# Side-chain choices in a minibinder against a SnoaL-like protein

How can a small helical protein cover a surface that mixes oily rings with charged side chains? The target, a SnoaL-like domain-containing protein from Bacteroidota, poses this problem with a site where tryptophans and phenylalanines lie alongside arginine, lysine and glutamate. All structures and outcomes here come from computation, and none from an assay.

Target sequence: MKRLAVIFLLMSIVSACQQATKSVKNDDTVVTNLLNQWHRDVAEFNHNAYFNAMADDAVFIGTDASEVWSKQEFMTFCHPLFERQKTWNFKPIERHIHFDENGSLAWFDETLDTWMGICRGSGVVVKKGNRWLIKQYVLSMTIPNDVSNKVVKIKKTQDSIFVSRFN

Starting binder, 66 residues: SVEELVERRFRMLVNMVFSKEEFRENPEFYYGILDDYKKLLAGMGYDEDEIEELLEELVEEWLNED

This is the structural model for those sequences.
Amino acid sequence: MKRLAVIFLLMSIVSACQQATKSVKNDDTVVTNLLNQWHRDVAEFNHNAYFNAMADDAVFIGTDASEVWSKQEFMTFCHPLFERQKTWNFKPIERHIHFDENGSLAWFDETLDTWMGICRGSGVVVKKGNRWLIKQYVLSMTIPNDVSNKVVKIKKTQDSIFVSRFN
Amino acid sequence: SVEELVERRFRMLVNMVFSKEEFRENPEFYYGILDDYKKLLAGMGYDEDEIEELLEELVEEWLNED
Repeated sequence: MKRLAVIFLLMSIVSACQQATKSVKNDDTVVTNLLNQWHRDVAEFNHNAYFNAMADDAVFIGTDASEVWSKQEFMTFCHPLFERQKTWNFKPIERHIHFDENGSLAWFDETLDTWMGICRGSGVVVKKGNRWLIKQYVLSMTIPNDVSNKVVKIKKTQDSIFVSRFN
Repeated sequence: SVEELVERRFRMLVNMVFSKEEFRENPEFYYGILDDYKKLLAGMGYDEDEIEELLEELVEEWLNED
């Protein structure tokens, strides 16, 4: 009785551990495919697929310091661009995905090949039912350290204008 | 304000979508996109003539940068 109960308990623990490992591996693949498809959808003018990948309360943050957009604001901005088929085509280079303890939220970073040079995309995805949705996406231009002082000088006036709005 | 709304959208367009070279080579296409934005914002209740004037000023400023 006690020996069989211990064996059953150990087998149950191993099975639960293996199932949790499979679930995390599958979710990593699902989030990877979500983000890759999201970038393809805007490049291919798939309006509904692009925005259905975003949570209803998603936030898009652009490269300019003033660009913090609700999903609805971002949809309004994009609508004429999809209609005229004049969008953008960001190509992911490298990505890292990190899951929370419960596997219901993940944060990520990626580098993108864009016509603006190398950008960083980063953000948050959330699991809703069996689907993952983009809850936040932040797009930033990257600045190599070797040229950062030059870039600081170039943008100094615009940075001063931005700061002055809060004084 | 309508000025802030129009300017924020215009700055995102020229950052992510419009290049000066492409705009100069095919202005009718790109002015068509700007007209679509004007109509969209007018349908939301903003003054169409004011939006058009703002967009014209922003285009002129942008094309004359660097």

Below, residues numbered 60 or higher belong to the target, and the rest to the binder. The binder's helix 1 runs across Trp69, Phe77 and Trp88, helix 2 pairs Glu22 with Lys86, and helix 3 follows the target from Thr76 to Lys86. Each mutant is made from the best design so far and compared with it.

## Arg8Phe/Leu40Tyr

Q: What comes of putting aromatic rings at position 8 in helix 1 and position 40 in helix 3?

A: The mutant is predicted to bind worse. Phe8 keeps arginine's contact with Trp69 and adds Ser66 and Glu67, while Tyr40 stays on Thr76 but leaves Pro80. Losing either the charge or the proline contact could be responsible.

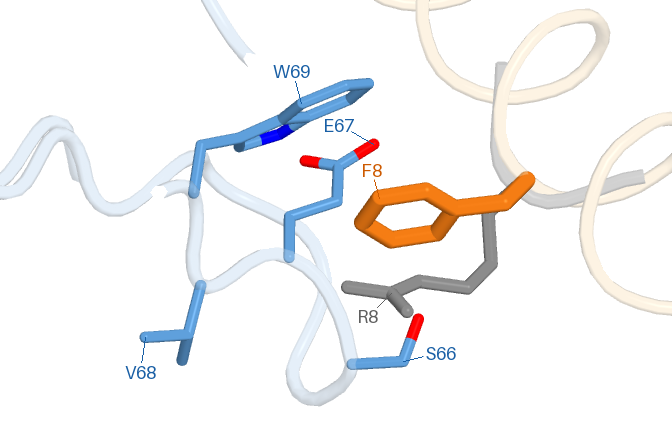
Arg8Phe beside Glu67 and Trp69, with the old side chain gray, the new one orange and target residues blue. Dashes in these pictures mark polar contacts in a single prediction; some don't hold up in repeat predictions, and the text doesn't count them.

## Phe29Trp/Tyr37Val

Q: How does helix 3 respond when one ring grows and another is removed?

A: The pair is predicted to be severely damaging. Trp29 rests on Lys86 as phenylalanine did. Tyr37, however, lay against Phe77 and Pro80 and hydrogen-bonded to the Phe77 backbone, whereas the short valine only grazes Pro80. That is the likelier cause, though it is not isolated.

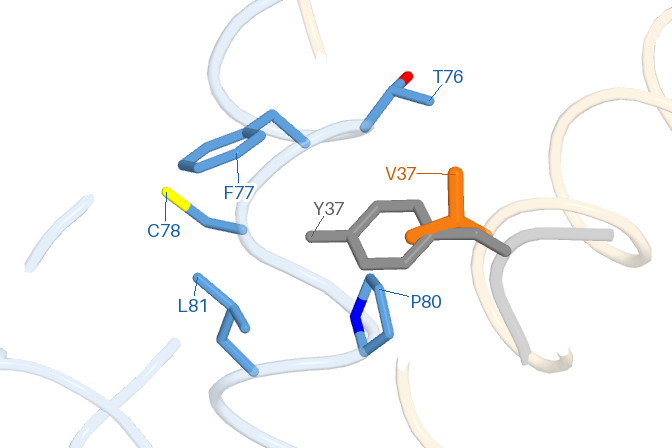
Tyr37Val with target Phe77, Pro80 and Leu81.

## Phe29Leu

Q: What if only Phe29 changes, to leucine?

A: This mutant underperforms in silico. The side chain's contact shifts from Lys86 to Arg84. A flat ring may cover the lysine's hydrocarbon stem better than a branched chain can.

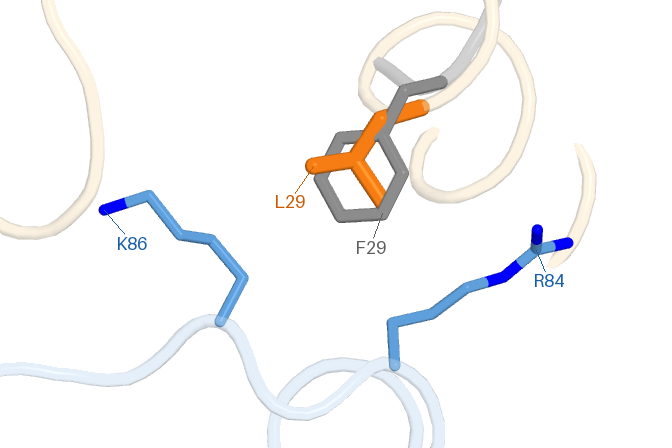
Phe29Leu near target Arg84 and Lys86.

## Asp36Gln

Q: How does a neutral amide compare with the acid at position 36 of helix 3?

A: It is predicted to bind far worse. Asp36 touched Pro80 and formed a salt bridge with Arg84. Glutamine still meets both and hydrogen-bonds to Glu83 and Arg84, which suggests that neutral hydrogen bonds cannot stand in for the charge pair.

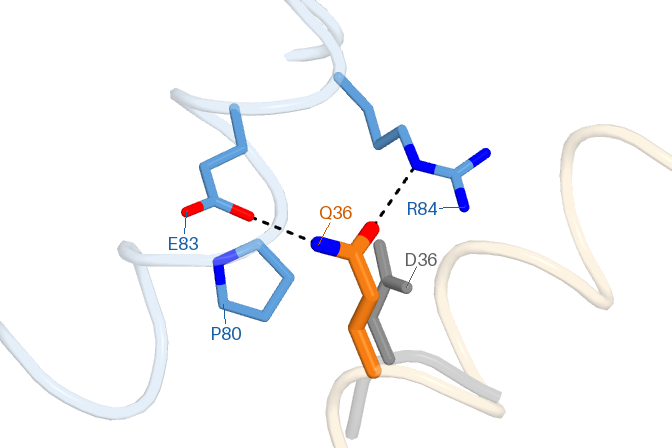
Asp36Gln with target Pro80, Glu83 and Arg84.

## Arg8Lys/Leu40Ile

Q: What do conservative replacements do at positions 8 and 40?

A: The mutant outperforms the starting design in silico, and both replacements are carried forward. Lys8 keeps the positive charge and the Trp69 contact, and adds a hydrogen bond to the Val68 backbone. Ile40 releases Thr76 but stays on Pro80. Either replacement could supply the gain.

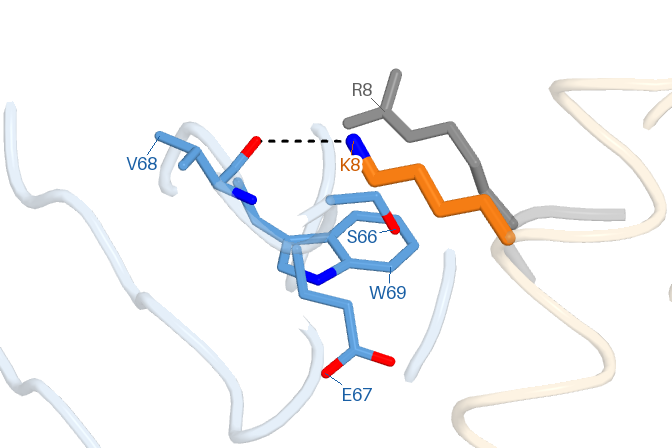
Arg8Lys beside target Val68 and Trp69.

## Val14Met

Q: What follows from a longer, flexible side chain at position 14 of helix 1?

A: Methionine is predicted to be damaging. Like valine, it only brushes Trp115. Elsewhere, the Lys8 hydrogen bond moves from the backbone of Val68 to that of Ser66, but the contacts offer no clear explanation.

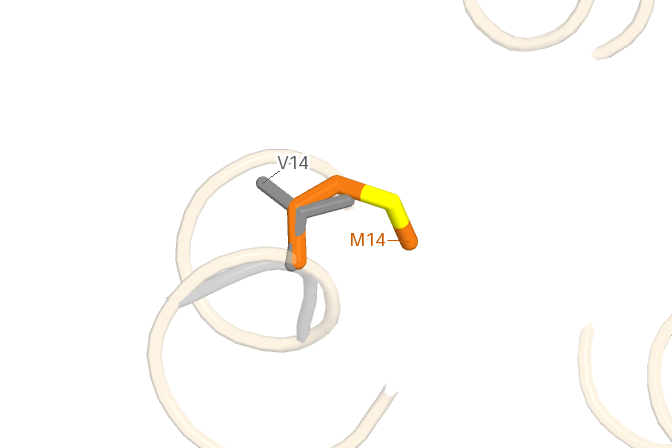
Val14Met, with no target residue near enough to draw.

## Val14Leu/Phe29Val

Q: Suppose position 14 grows while position 29 shrinks?

A: Predicted binding is much worse. Leu14 remains at the fringe of Trp115. Phe29 spans Arg84 and Lys86 in the best design so far, but valine reaches only Lys86. Lys8 also loses Val68 and Trp69, and Arg9 loses Phe77, so helix 1 may sit less snugly.

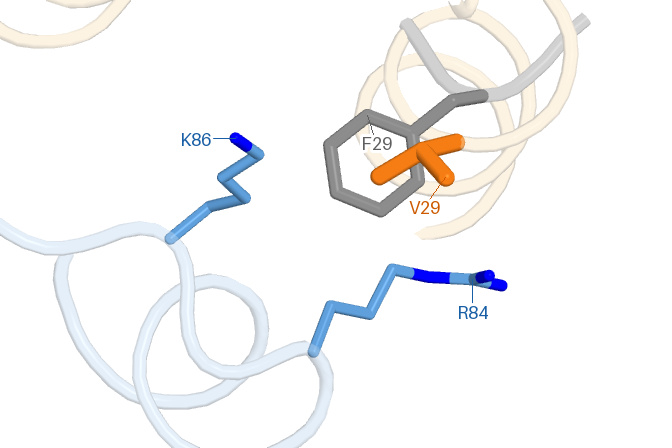
Phe29Val near target Arg84 and Lys86.

## Arg9Lys/Asp36Ile

Q: How does lysine at position 9 of helix 1 fare alongside a hydrocarbon at position 36?

A: The mutant underperforms badly in silico. Arg9 lay on Trp69 and Phe77, and Asp36 paired with Arg84. The new complex cannot be modelled reliably, so its contacts are unknown, but isoleucine cannot form a salt bridge and is a plausible culprit.

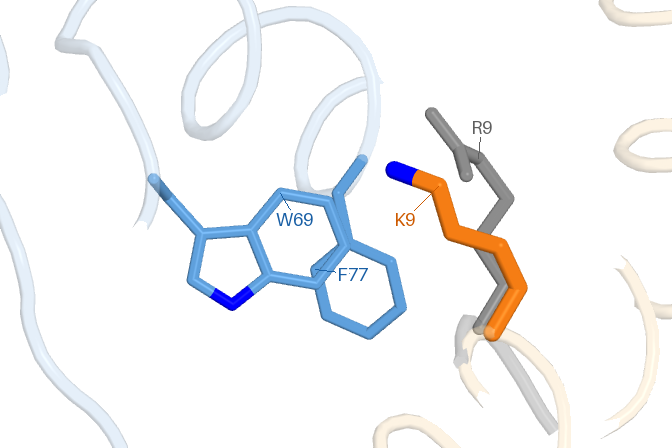
Arg9Lys, laid onto the earlier design's pose, with target Trp69 and Phe77.

## Val17Thr

Q: What happens when a hydroxyl replaces a methyl group of Val17 in helix 1?

A: The mutant is predicted to bind worse. Valine nestled among Leu81, Lys86 and Trp88. Threonine gains a hydrogen bond from its backbone to Lys86 but gives up Trp88, and Ser19 leaves Trp115. This largely oily niche probably suits a methyl better.

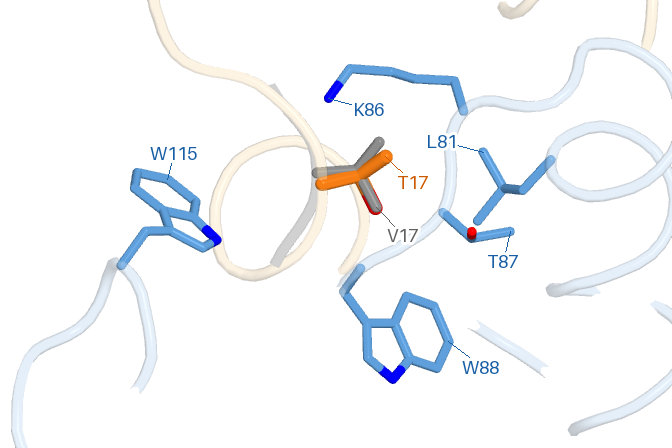
Val17Thr among target Leu81, Lys86 and Trp88.

## Met16Phe/Val17Pro

Q: What is the effect of neighbouring phenylalanine and proline in helix 1?

A: Together they are predicted to be highly damaging. Phe16 retains methionine's packing with Trp88, Phe90 and Leu139, but the backbone hydrogen bond to Trp115 disappears. Pro17 loses Trp88 and, lacking an amide hydrogen, may distort the helix. Their shares cannot be separated.

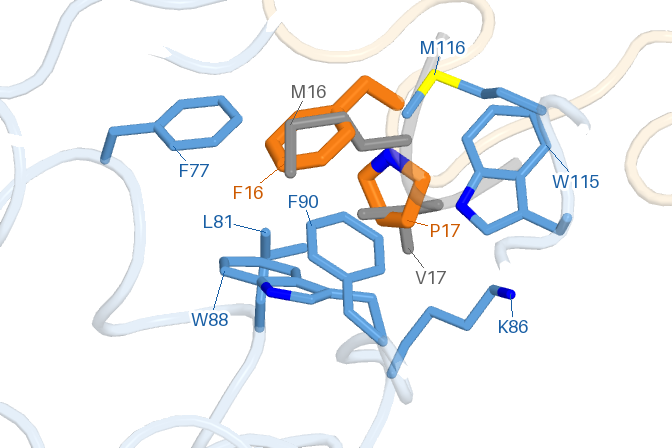
Met16Phe/Val17Pro with target Trp88, Phe90 and Trp115.

## Asp36Gln, with Lys8 and Ile40 present

Q: How does glutamine at position 36 behave in this newer background?

A: Again, predicted binding is far worse. This time no trustworthy arrangement of the complex emerges. With nothing else replaced, the missing negative charge opposite Arg84 is the simplest reading.

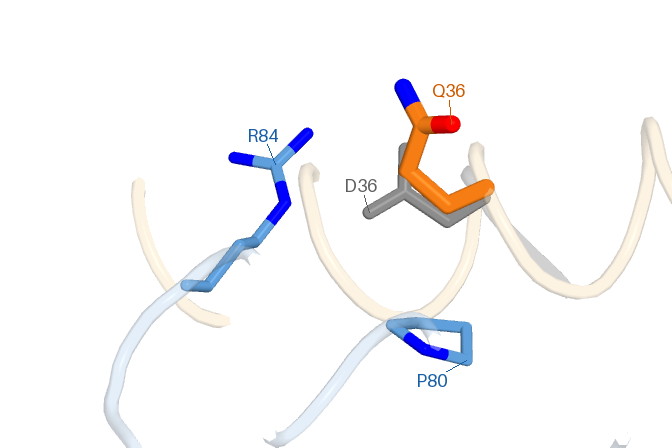
Asp36Gln, superimposed on the earlier design's pose, with target Pro80 and Arg84.

## Lys8Arg/Arg9Met

Q: What if arginine returns to position 8 and its neighbour becomes methionine?

A: The pair is predicted to be tolerated, with about the same result, and is not kept. Arg8 loses lysine's hold on Val68 and Trp69 and merely skims Ser66 and Glu67. Met9 keeps Phe77 but not Trp69. The contacts do not explain why these losses cost so little.

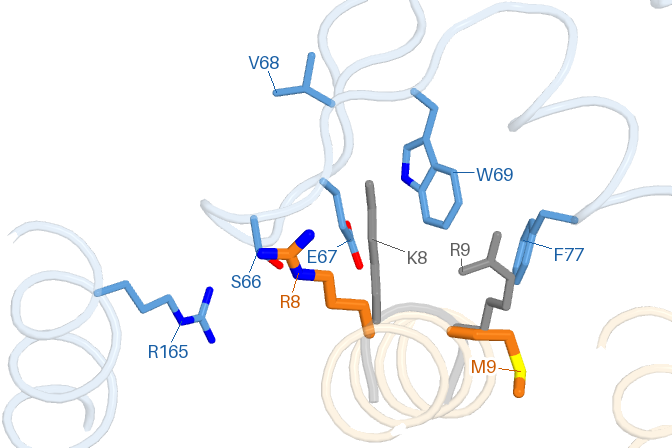
Lys8Arg/Arg9Met with target Glu67, Trp69 and Phe77.

## Arg9Tyr

Q: How does an aromatic ring compare with arginine at position 9?

A: Tyrosine is predicted to be advantageous and joins Lys8 and Ile40 in the best design so far. It meets the same partners, Trp69 and Phe77, and a rigid ring may fit these aromatics better than a flexible, charged chain. Val17 also gains Thr87 and Tyr37 gains Leu81. Lys8 loses its hydrogen bond to Val68, so that bond appears dispensable.

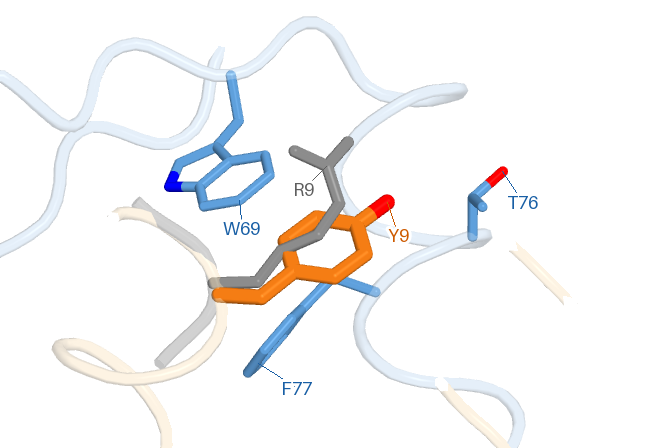
Arg9Tyr beside target Trp69, Thr76 and Phe77.

## Lys8Arg/Phe29Val

Q: With Tyr9 in place, what do arginine at position 8 and valine at position 29 do?

A: They underperform in silico. Arg8 lies on Trp69 just as lysine did, whereas Val29 scarcely reaches Arg84 and no longer covers Lys86. The lost ring is the likelier cause, in line with Phe29Leu.

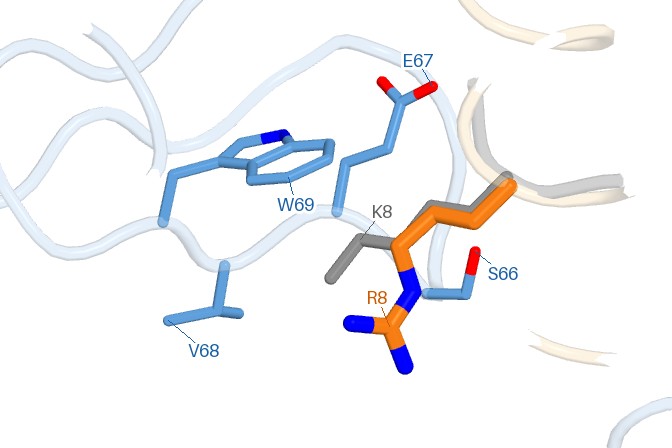
Lys8Arg near target Glu67, Val68 and Trp69.

## Met16Tyr/Asp36Val

Q: What results from making position 16 more polar and position 36 nonpolar?

A: The mutant is predicted to bind much worse. Tyr16 hydrogen-bonds to Glu67 and the Thr63 backbone but abandons Trp88 and Phe90. Val36 keeps Pro80, while Arg84 loses both its salt bridge and its bond to the Gly32 backbone. Both replacements may contribute.

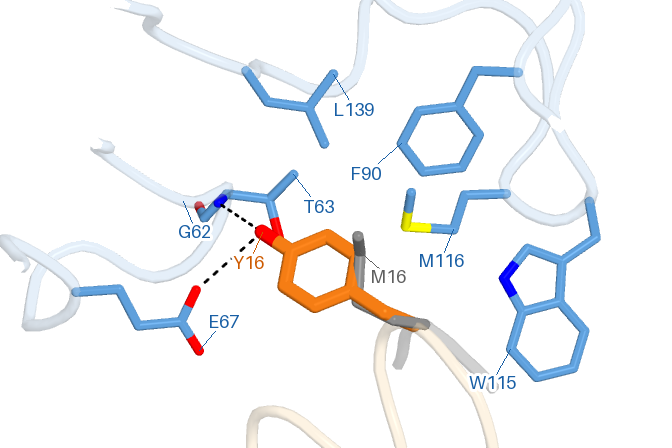
Met16Tyr among target Thr63, Glu67, Phe90 and Leu139.

## Gly32Asp

Q: What does an extra acid do one helical turn before Asp36?

A: It is predicted to be roughly neutral, and glycine stays. The backbone hydrogen bond to Arg84 is lost, and the aspartate hardly reaches that arginine. An opposite charge nearby seems insufficient without the geometry to pair.

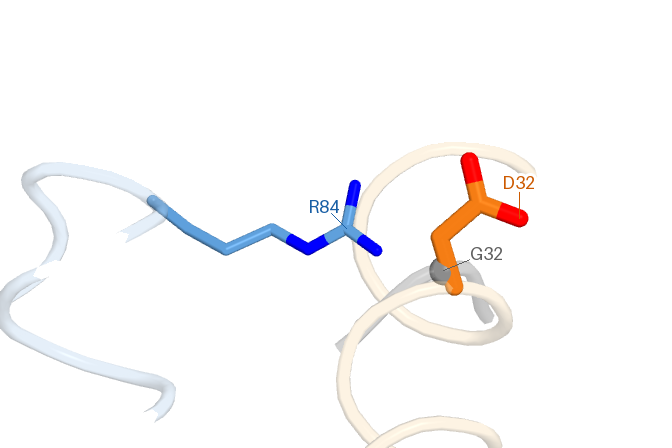
Gly32Asp near target Arg84.

## Tyr37Leu

Q: How does leucine fare in place of Tyr37 in helix 3?

A: It underperforms by a wide margin in silico. Tyrosine covered Phe77, Pro80 and Leu81 and bonded to the Phe77 backbone, while leucine makes only glancing contact with Thr76 and Pro80. As Val37 also suggested, the position seems to need tyrosine's reach, its hydroxyl or both.

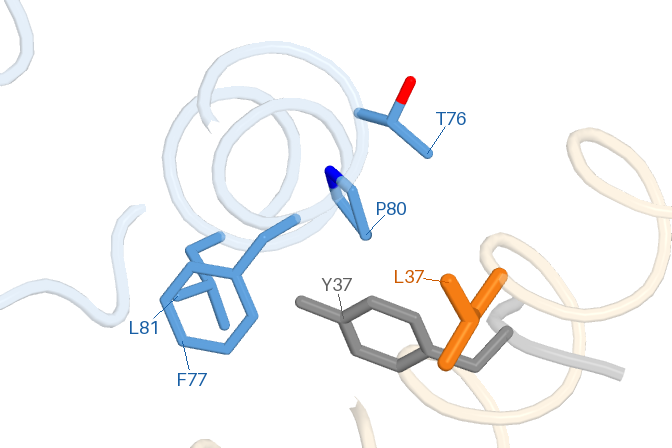
Tyr37Leu with target Thr76, Phe77, Pro80 and Leu81.

## Gly32Ser

Q: What about a small, uncharged polar side chain at position 32?

A: Serine is predicted to be tolerated, changing little, and is not carried forward. It preserves glycine's backbone hydrogen bond to Arg84 and adds a side-chain bond. The new bond may simply replace one with water.

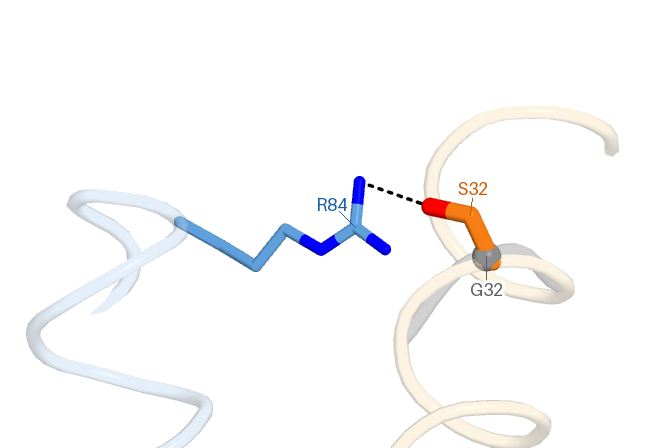
Gly32Ser beside target Arg84.

## Ile33Tyr

Q: What happens when Ile33 in helix 3 gives way to a larger, aromatic residue?

A: The replacement is predicted to be very damaging. Tyrosine keeps isoleucine's contacts with Arg84 and Lys86 and extends to Pro80 and Leu81. However, Leu13 loses Leu81, Val17 loses Thr87 and Phe29 loses Arg84, suggesting that the ring crowds out its neighbours.

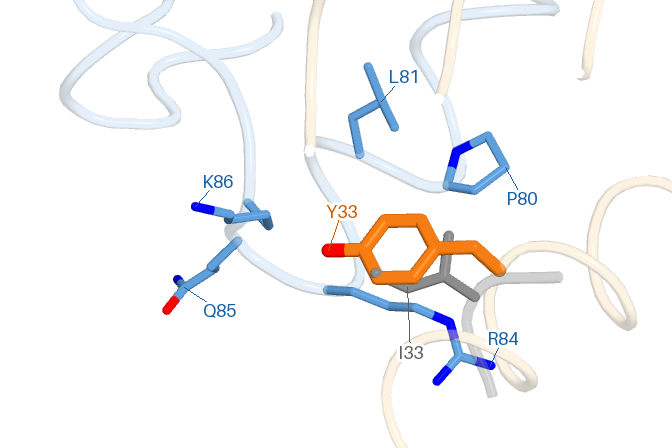
Ile33Tyr among target Pro80, Leu81, Arg84 and Lys86.

## Arg8Lys/Arg9Tyr/Leu40Ile

The best design overall carries these three replacements. It is predicted to bind far better than the start, and its interface is modelled with confidence.

Final sequence: SVEELVEKYFRMLVNMVFSKEEFRENPEFYYGILDDYKKILAGMGYDEDEIEELLEELVEEWLNED

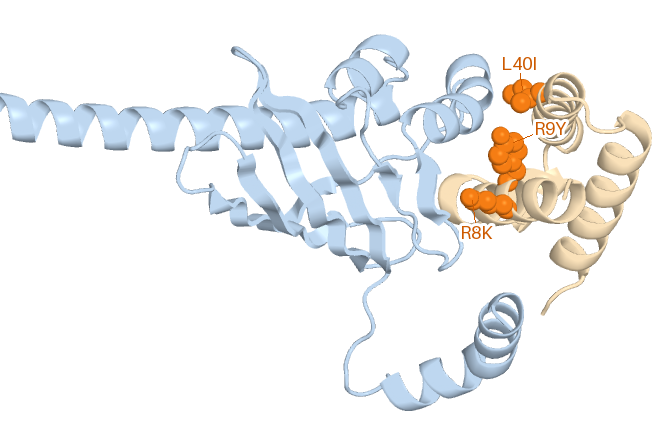
The final complex, with the target pale blue, the binder pale orange and side chains that differ from the start as orange spheres.

## What this target wants from a binder

In helix 1, the predictions favor tyrosine at position 9 against the target's Trp69 and Phe77, and nonpolar valine at position 17 against Leu81 and Trp88. They favor keeping flexible Met16 by Trp88 and Phe90, although rings there were tried only alongside other replacements. Met12 and Leu13 add hydrophobic packing in the model but were never varied.

In helix 3, the predictions most strongly favor a negative charge at position 36 opposite Arg84, tyrosine at position 37 on Phe77 and Pro80, and the compact isoleucine over tyrosine at position 33. Phenylalanine is preferred at position 29, across the stems of Arg84 and Lys86, while position 32 accepts glycine, serine or aspartate. Lys8 and Ile40 are favored as a pair.

The predictions argue against neutralizing Asp36, trading the rings of Phe29 or Tyr37 for aliphatic chains, enlarging Val14 or Ile33, and putting threonine or proline at position 17. Extra contacts are a poor guide when they come at the expense of a charge pair or a neighbour's packing.